Side-chain substitutions in a minibinder against a LytTR family domain

The starting design is a 70-residue minibinder that lays two helices against a LytTR family DNA-binding domain-containing protein from Nibrella. All structures and effects on binding described here are computed, with each outcome inferred from how the interface of a predicted complex is rated.

Target sequence: MKVVDNKAYILWKGKRREIPLSQIIQVTSMGQYCKFHLEDGEQIITTANLRKAHSFLPVFWRIHWTRLVNPQHIRTWVRRSGLLVLSNGEKCQIADGRLPAFREQHRLWKPNPNTYLRA

Starting binder sequence: DEESESESEEEEEEIQAVLRYWDAVERILERAERELERAGDRGLRRAFERFHERLRRIFARILDRILNQS

The two are predicted to dock like this:
């Protein structure tokens, strides 16, 4: 896996995929594999643990021991419950131990329309 | 060539099915983890996290089997 010019290059069983980072909603862990959840509903995989995938995707936020989220795809953050609603409607839970880091990252994040996150 | 393409298409479909199935299961598990966290039972929460990890490894082994077909 390699990231150059806001594109991820993912090689799996001889298939090379060139994926703009903006199309990746989240990355989840499945044992020795990471799953890339794309805007069109496709999922692609590569052999990597989540920590290694995060090293290539530093702009993504680790919200759970199994999840990295692309902040551009966070639609809503329900502060009381730590629940995130993503651009595809998927709901995922921020782990309690990761809430302080998430709150700081969210506070500093500016390029998204975050107005409805305050409601 | 068509037979080769058909086998690759079937393998890809199996992979996508496993991935989607695990997504559905994972969402259920995460919701349960949230409820156990709110209940404050640390012992039950830890036991459930181990169950979650065990299921994740099982699904990874299923995926391995599909990917190691030759």
């Amino acid at each position: 896996m390699k990231v150059v010019d806001n594109k991820a290059y993912i090689l799996w069983k001889g298939k090379r995929r060139e994926i703009p980072l903006s199309q990746i909603i989240q990355v989840t862990s499945m044992g020795q594999y990471c799953k890339f959840h794309l805007e069109d509903g496709e999922q692609i995989i590569t052999t990597a643990n989540l920590r290694k995938a995060h090293s290539f995707l530093p702009v993504f936020w680790r919200i759970h021991w199994t999840r990295l989220v692309n902040p551009q795809h966070i639609r809503t953050w329900v502060r009381r419950s730590g629940l995130l609603v993503l651009s595809n409607g998927e709901k995922c839970q921020i782990a309690d131990g990761r809430l302080p880091a998430f709150r700081e990252q969210h506070r500093l994040w500016k390029p998204n329309p975050n107005t409805y996150l305050r409601a | 060539d068509e037979e080769s393409e058909s086998e690759s298409e079937e393998e890809e479909e199996e992979i996508q099915a496993v991935l989607r199935y695990w997504d559905a299961v994972e969402r259920i598990l995460e919701r349960a983890e949230r409820e156990l966290e709110r209940a404050g039972d640390r012992g039950l929460r830890r036991a459930f996290e181990r169950f979650h990890e065990r299921l994740r490894r099982i699904f990874a082994r299923i995926l391995d089997r599909i990917l190691n077909q030759s």

The binder's Leu19 and Trp22, on the first helix, and Phe59, on the second, gather around the target's Met30. Further along the second helix, Leu63 and Leu67 cover a patch formed by the target's Trp12, Lys13, Tyr33 and Ile45. The first helix also presents charged side chains: Asp23, Arg27 and Glu30 pair with the target's Lys35, Glu90 and Arg67, respectively. Each candidate is made from, and compared with, the best design so far, called the incumbent.

The first candidate, L19S/L67E, ranks far lower than the starting design. In the incumbent, Leu19 nestles among the target's Met30, Lys35, Gln43 and Ile45, while Leu67 rests against its Trp12, Lys13 and Tyr33. The candidate cannot be placed reliably on the target. Trading leucines for a small polar residue and an acid probably removes useful nonpolar contact, although the two effects cannot be separated.

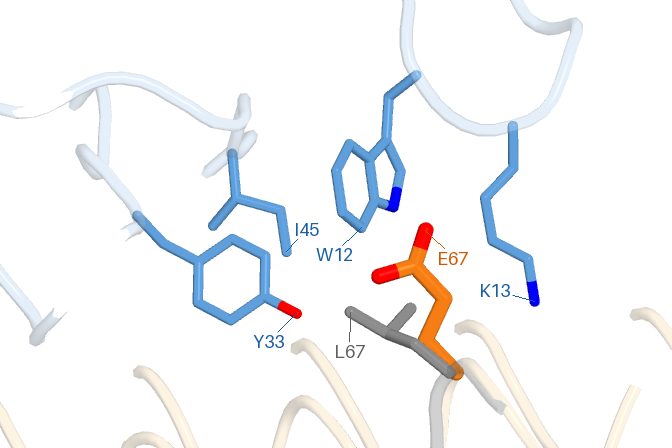
L67E overlaid on the earlier pose near target Trp12, Lys13, Tyr33 and Ile45, with the old side chain in gray, the new one in orange and target residues in blue. Dashes in these pictures mark polar contacts in a single prediction; the text counts only contacts that most of the models share.

R27K/E37Q/L67V ranks about level with the incumbent. Lys27 only grazes the target's Glu90, with which the arginine formed a salt bridge. Gln37 removes an acid from beside the target's Asp96 and hydrogen-bonds to its Gln93, while the binder's Arg45 picks up a salt bridge to Asp96. The shorter Val67 retains only the contact with target Trp12. Gains and losses may cancel, and the substitutions are not kept.

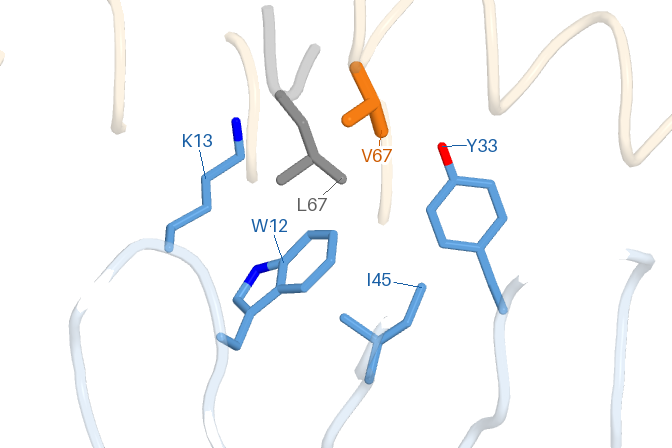
L67V beside target Trp12, Lys13, Tyr33 and Ile45.

With D23A/R38Y, the design ranks far lower. Asp23 forms a salt bridge with the target's Lys35 and a hydrogen bond with its Gln43, neither of which an alanine side chain can supply, and no dependable binding arrangement emerges. Since Arg38 has no persistent contact with the target in the incumbent, the loss of the aspartate is the likelier cause.

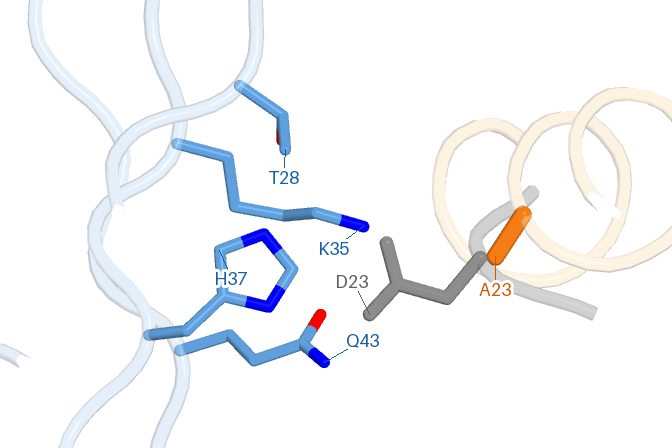
D23A near target Thr28, Lys35, His37 and Gln43.

L67Y on its own ranks lower. The leucine's contacts with target Trp12, Lys13 and Tyr33 give way to a complex whose geometry is uncertain. Given that valine was tolerated in an earlier combination, this site seems to suit a compact aliphatic side chain better than a large ring bearing a hydroxyl.

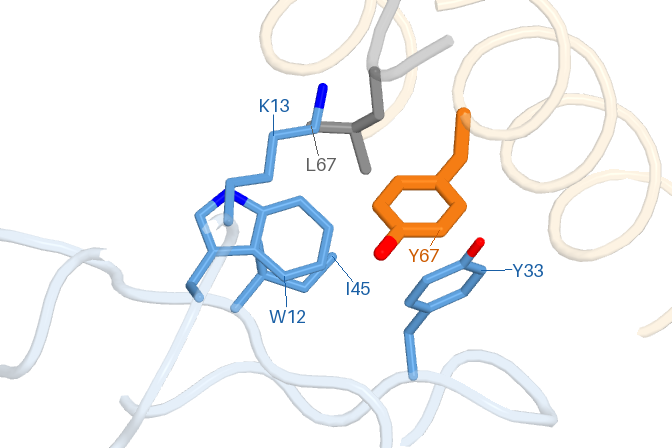
L67Y near target Trp12, Lys13, Tyr33 and Ile45.

The next candidate, W22H, ranks higher. Tryptophan lies against the target's Met30; histidine preserves that contact and adds a hydrogen bond to the target's Lys35. A smaller ring with an accepting nitrogen plausibly suits this boundary between nonpolar and charged surface. Elsewhere, the binder's Leu63 reaches Met30 and its Glu12 and Ile15 engage the target's Lys13, although Leu67 loses touch with target Tyr33. W22H is carried forward as the new incumbent.

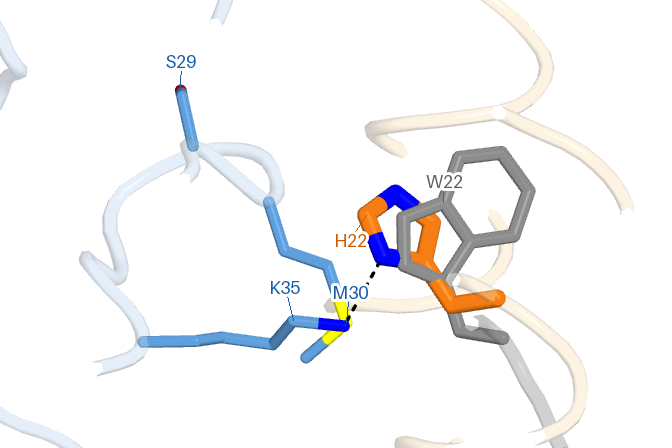
W22H beside target Ser29, Met30 and Lys35.

E53M leaves the ranking essentially unchanged. Methionine settles against the target's Trp65, which the glutamate only brushes, but the salt bridge from binder Arg27 to target Glu90 disappears. The added nonpolar contact brings no net predicted benefit, and Glu53 stays.

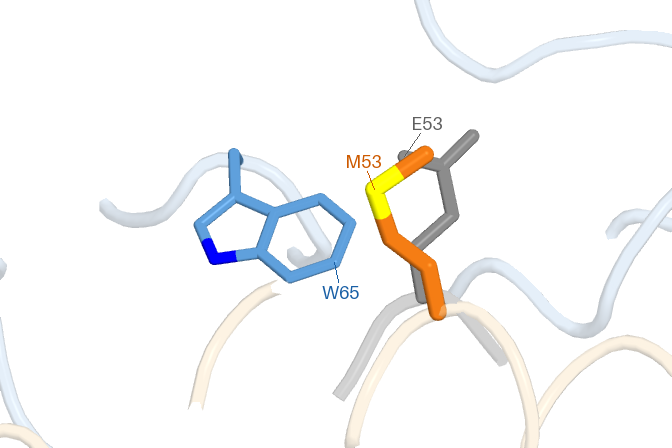
E53M beside target Trp65.

D23F/E33D ranks far below the incumbent. Glu33 has only marginal contact with the target's His64 and Trp65 at this stage, whereas Asp23 still holds its Lys35 and Gln43. The candidate has no well-defined position on the target. A phenyl ring cannot replace those polar interactions, which again points to position 23 without isolating it.

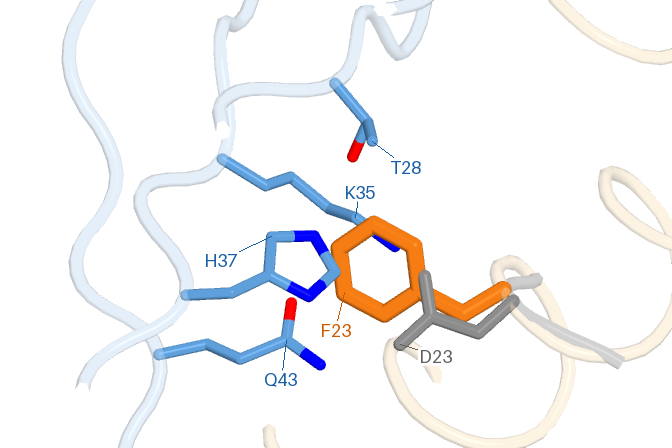
D23F overlaid on the earlier pose near target Thr28, Lys35, His37 and Gln43.

The combination E26T/E30F/E33F also ranks far lower. In the incumbent, Glu30 lies against the target's His64, pairs with its Arg67 and hydrogen-bonds to the backbone of its Gln93. Phe30 instead lodges among target Leu83, Lys91, Cys92 and Gln93. Thr26 remains peripheral, as the glutamate was, and Phe33 makes no lasting contact. The binder's Glu12 and Ile15 also lose contacts with the target's Lys13 and Trp12, respectively. The new nonpolar contacts apparently fail to compensate for what is given up.

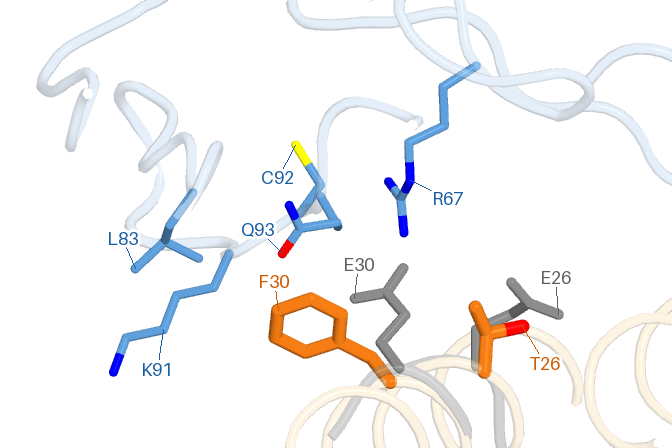
E30F and E26T with target Arg67, Leu83, Lys91, Cys92 and Gln93, the old binder overlaid on the new pose.

For D23W/E30L, the ranking is far lower. Hydrophobic side chains replace the acids that pair with the target's Lys35 and Arg67, and the prediction no longer settles on a trustworthy complex. Either substitution could be responsible, since each leaves a positive group on the target without its partner.

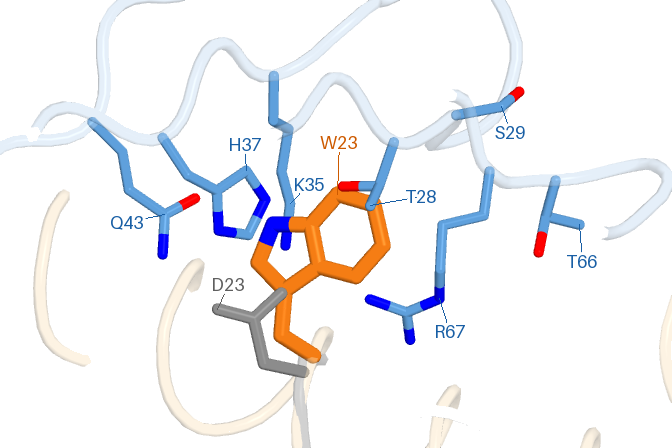
D23W overlaid on the earlier pose near target Thr28, Ser29, Lys35, His37, Gln43, Thr66 and Arg67.

E37Q/L63Q ranks far lower as well. Glu37 sits against the like-charged Asp96 of the target, and Leu63 bridges the target's Met30, Tyr33 and Ile45. The candidate's placement is too uncertain to yield contacts. Because E37Q appeared earlier in a neutral combination, suspicion falls on L63Q, which would put a polar amide into a hydrophobic cluster.

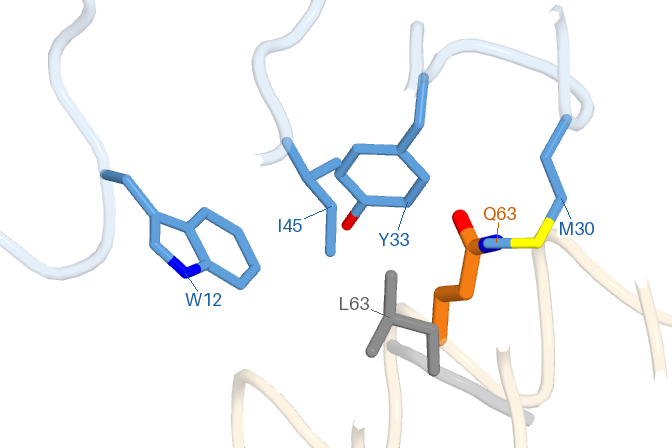
L63Q overlaid on the earlier pose near target Trp12, Met30, Tyr33 and Ile45.

The single substitution E30D ranks far lower. Aspartate keeps the charge of glutamate but is one methylene shorter, and the contacts with target His64, Arg67 and Gln93 are replaced by an unresolved binding geometry. Together with the phenylalanine and leucine candidates, this suggests that position 30 needs both a carboxylate and the reach to deliver it.

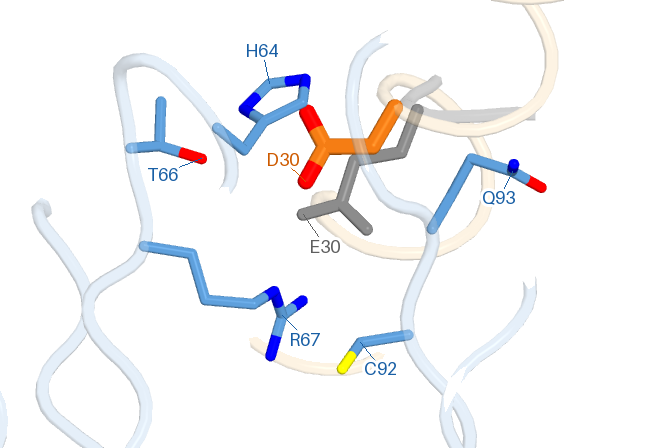
E30D overlaid on the earlier pose near target His64, Thr66, Arg67, Cys92 and Gln93.

R38Q ranks about the same as the incumbent. By this stage Arg38 forms a salt bridge with the target's Asp96, and glutamine makes no sustained contact in its place. That ion pair seems to contribute little, perhaps because it lies at the edge of the interface. The substitution is not retained.

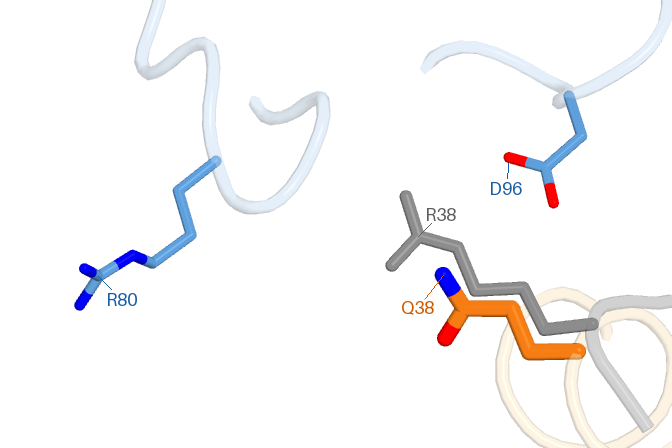
R38Q near target Arg80 and Asp96.

E9A/R34H ranks higher. Position 9 stays clear of the target with either side chain. Arg34 touches the target's Ser81 and Gln93, hydrogen-bonds to the Ser81 backbone and pairs with Asp96, whereas His34 keeps only the contact with Gln93. The contacts therefore do not explain the gain. Alanine might favor the binder's helix, but neither substitution is tested alone. Both pass into the new incumbent.

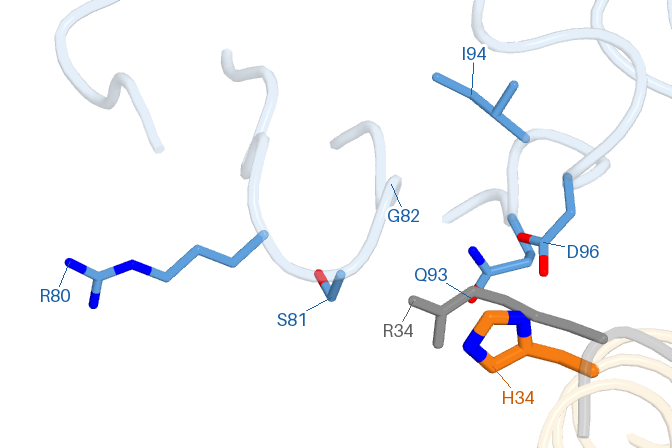
R34H near target Arg80, Ser81, Gly82, Gln93, Ile94 and Asp96.

E11R makes no appreciable difference to the ranking. Reversing the charge removes the salt bridge to the target's Lys13, and the arginine finds no regular partner; elsewhere, the binder's His34 gains a hydrogen bond to target Asp96. An acid at position 11 thus appears dispensable, but the incumbent stands.

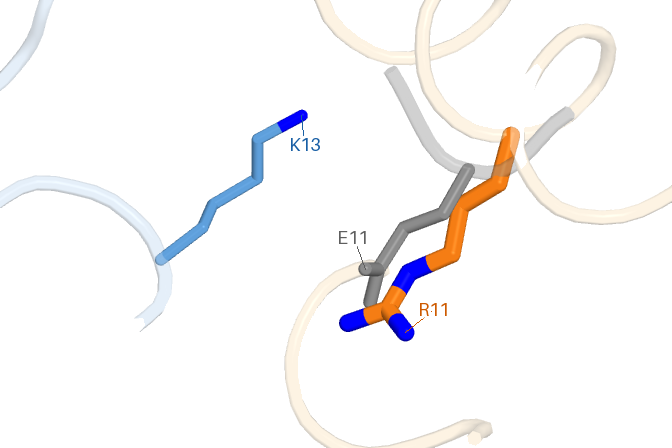
E11R near target Lys13.

The candidate E11Q/E49Q/H52M ranks higher. Gln11 has only glancing contact with the target's Lys13, in place of the salt bridge. Gln49 skims the target's Trp65 much as the glutamate did, and Met52 loses the histidine's contact with that ring. The binder's Arg56 meanwhile exchanges a hydrogen bond to target Ser29 for contact with Met30. These changes offer no clear explanation, and no single substitution can be credited. All three are carried forward.

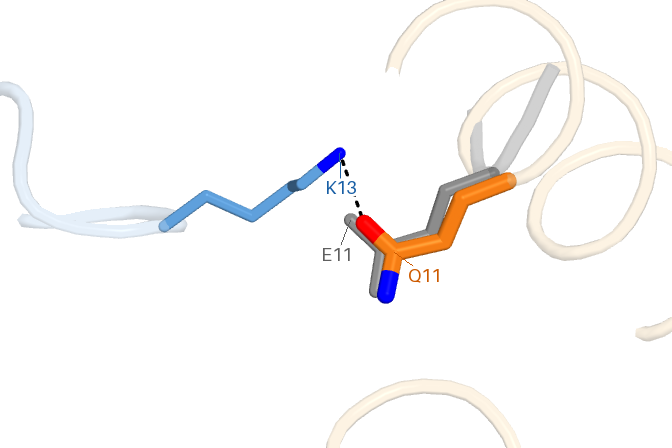
E11Q near target Lys13.

With Q16Y, the design ranks far lower. Gln16 hydrogen-bonds to the backbone of the target's Gln43, while tyrosine makes no stable contact at all. A flexible amide is well suited to meeting the backbone of a strand, and the bulky ring probably cannot reproduce that geometry. Gln16 remains.

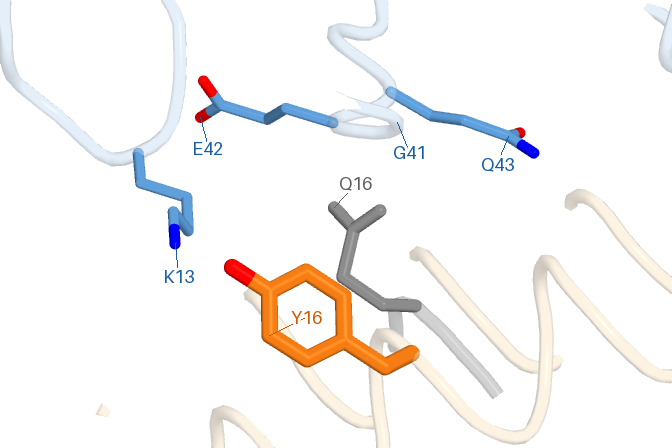
Q16Y near target Lys13, Gly41, Glu42 and Gln43.

R56S ranks higher. Arginine lies against the target's Met30 and Thr66, and serine keeps only the Met30 contact. However, the binder's Met52 now meets the target's Trp65, and its Glu37 gains a hydrogen bond to the backbone of target Gly97. Removing a long, charged side chain may let the helices seat more comfortably. The substitution is kept.

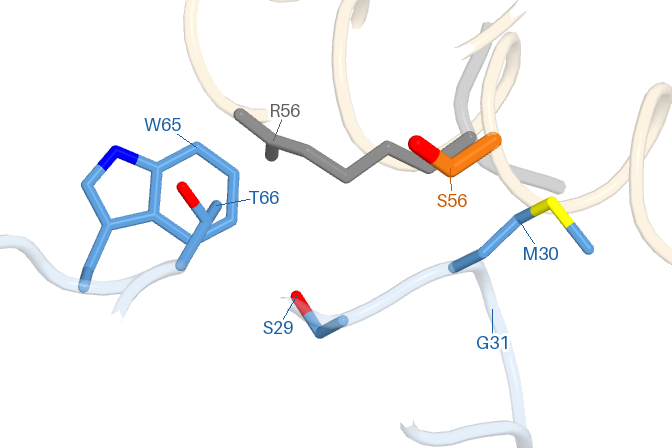
R56S near target Ser29, Met30, Gly31, Trp65 and Thr66.

This candidate is the best design overall. It carries E9A/E11Q/W22H/R34H/E49Q/H52M/R56S, ranks far higher than the starting design and has a confidently predicted interface.

Final binder sequence: DEESESESAEQEEEIQAVLRYHDAVERILERAEHELERAGDRGLRRAFQRFMERLSRIFARILDRILNQS

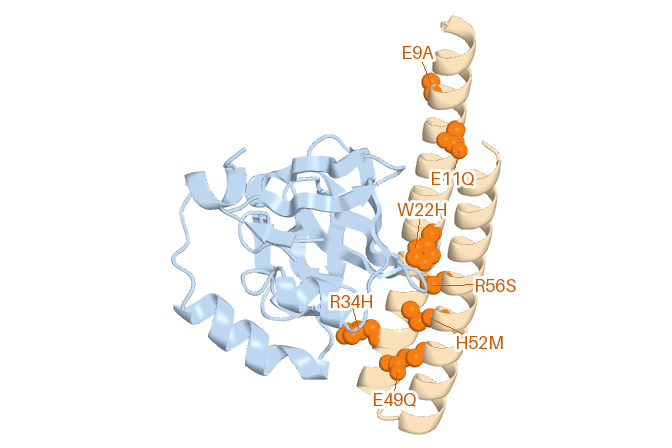
The final complex, with the target in pale blue, the binder in pale orange and side chains that differ from the start as orange spheres.

Against this target, the predictions favor a hydrophobic center bordered by precisely placed polar groups. The binder's Leu19, Phe59 and Leu63 cover the target's Met30, with the leucines also reaching Ile45, and a compact aliphatic residue at binder position 67 meets target Trp12. Around this center, the preferred binder residues are glutamine at 16 for the backbone of target Gln43, histidine at 22 for Met30 and Lys35, aspartate at 23 for Lys35 and Gln43, and glutamate at 30 for Arg67. Serine is favored over arginine at position 56, while positions 11, 38 and 53 tolerate the changes tried.

The predictions disfavor aromatic residues at binder positions 16 and 67 and a shortened acid at 30. On the less direct evidence of combined substitutions, they also disfavor polar replacements for the central leucines and nonpolar replacements for Asp23 or Glu30. Peripheral salt bridges can often be given up without a loss in predicted binding, whereas the acids facing the target's Lys35 and Arg67 are best left in place.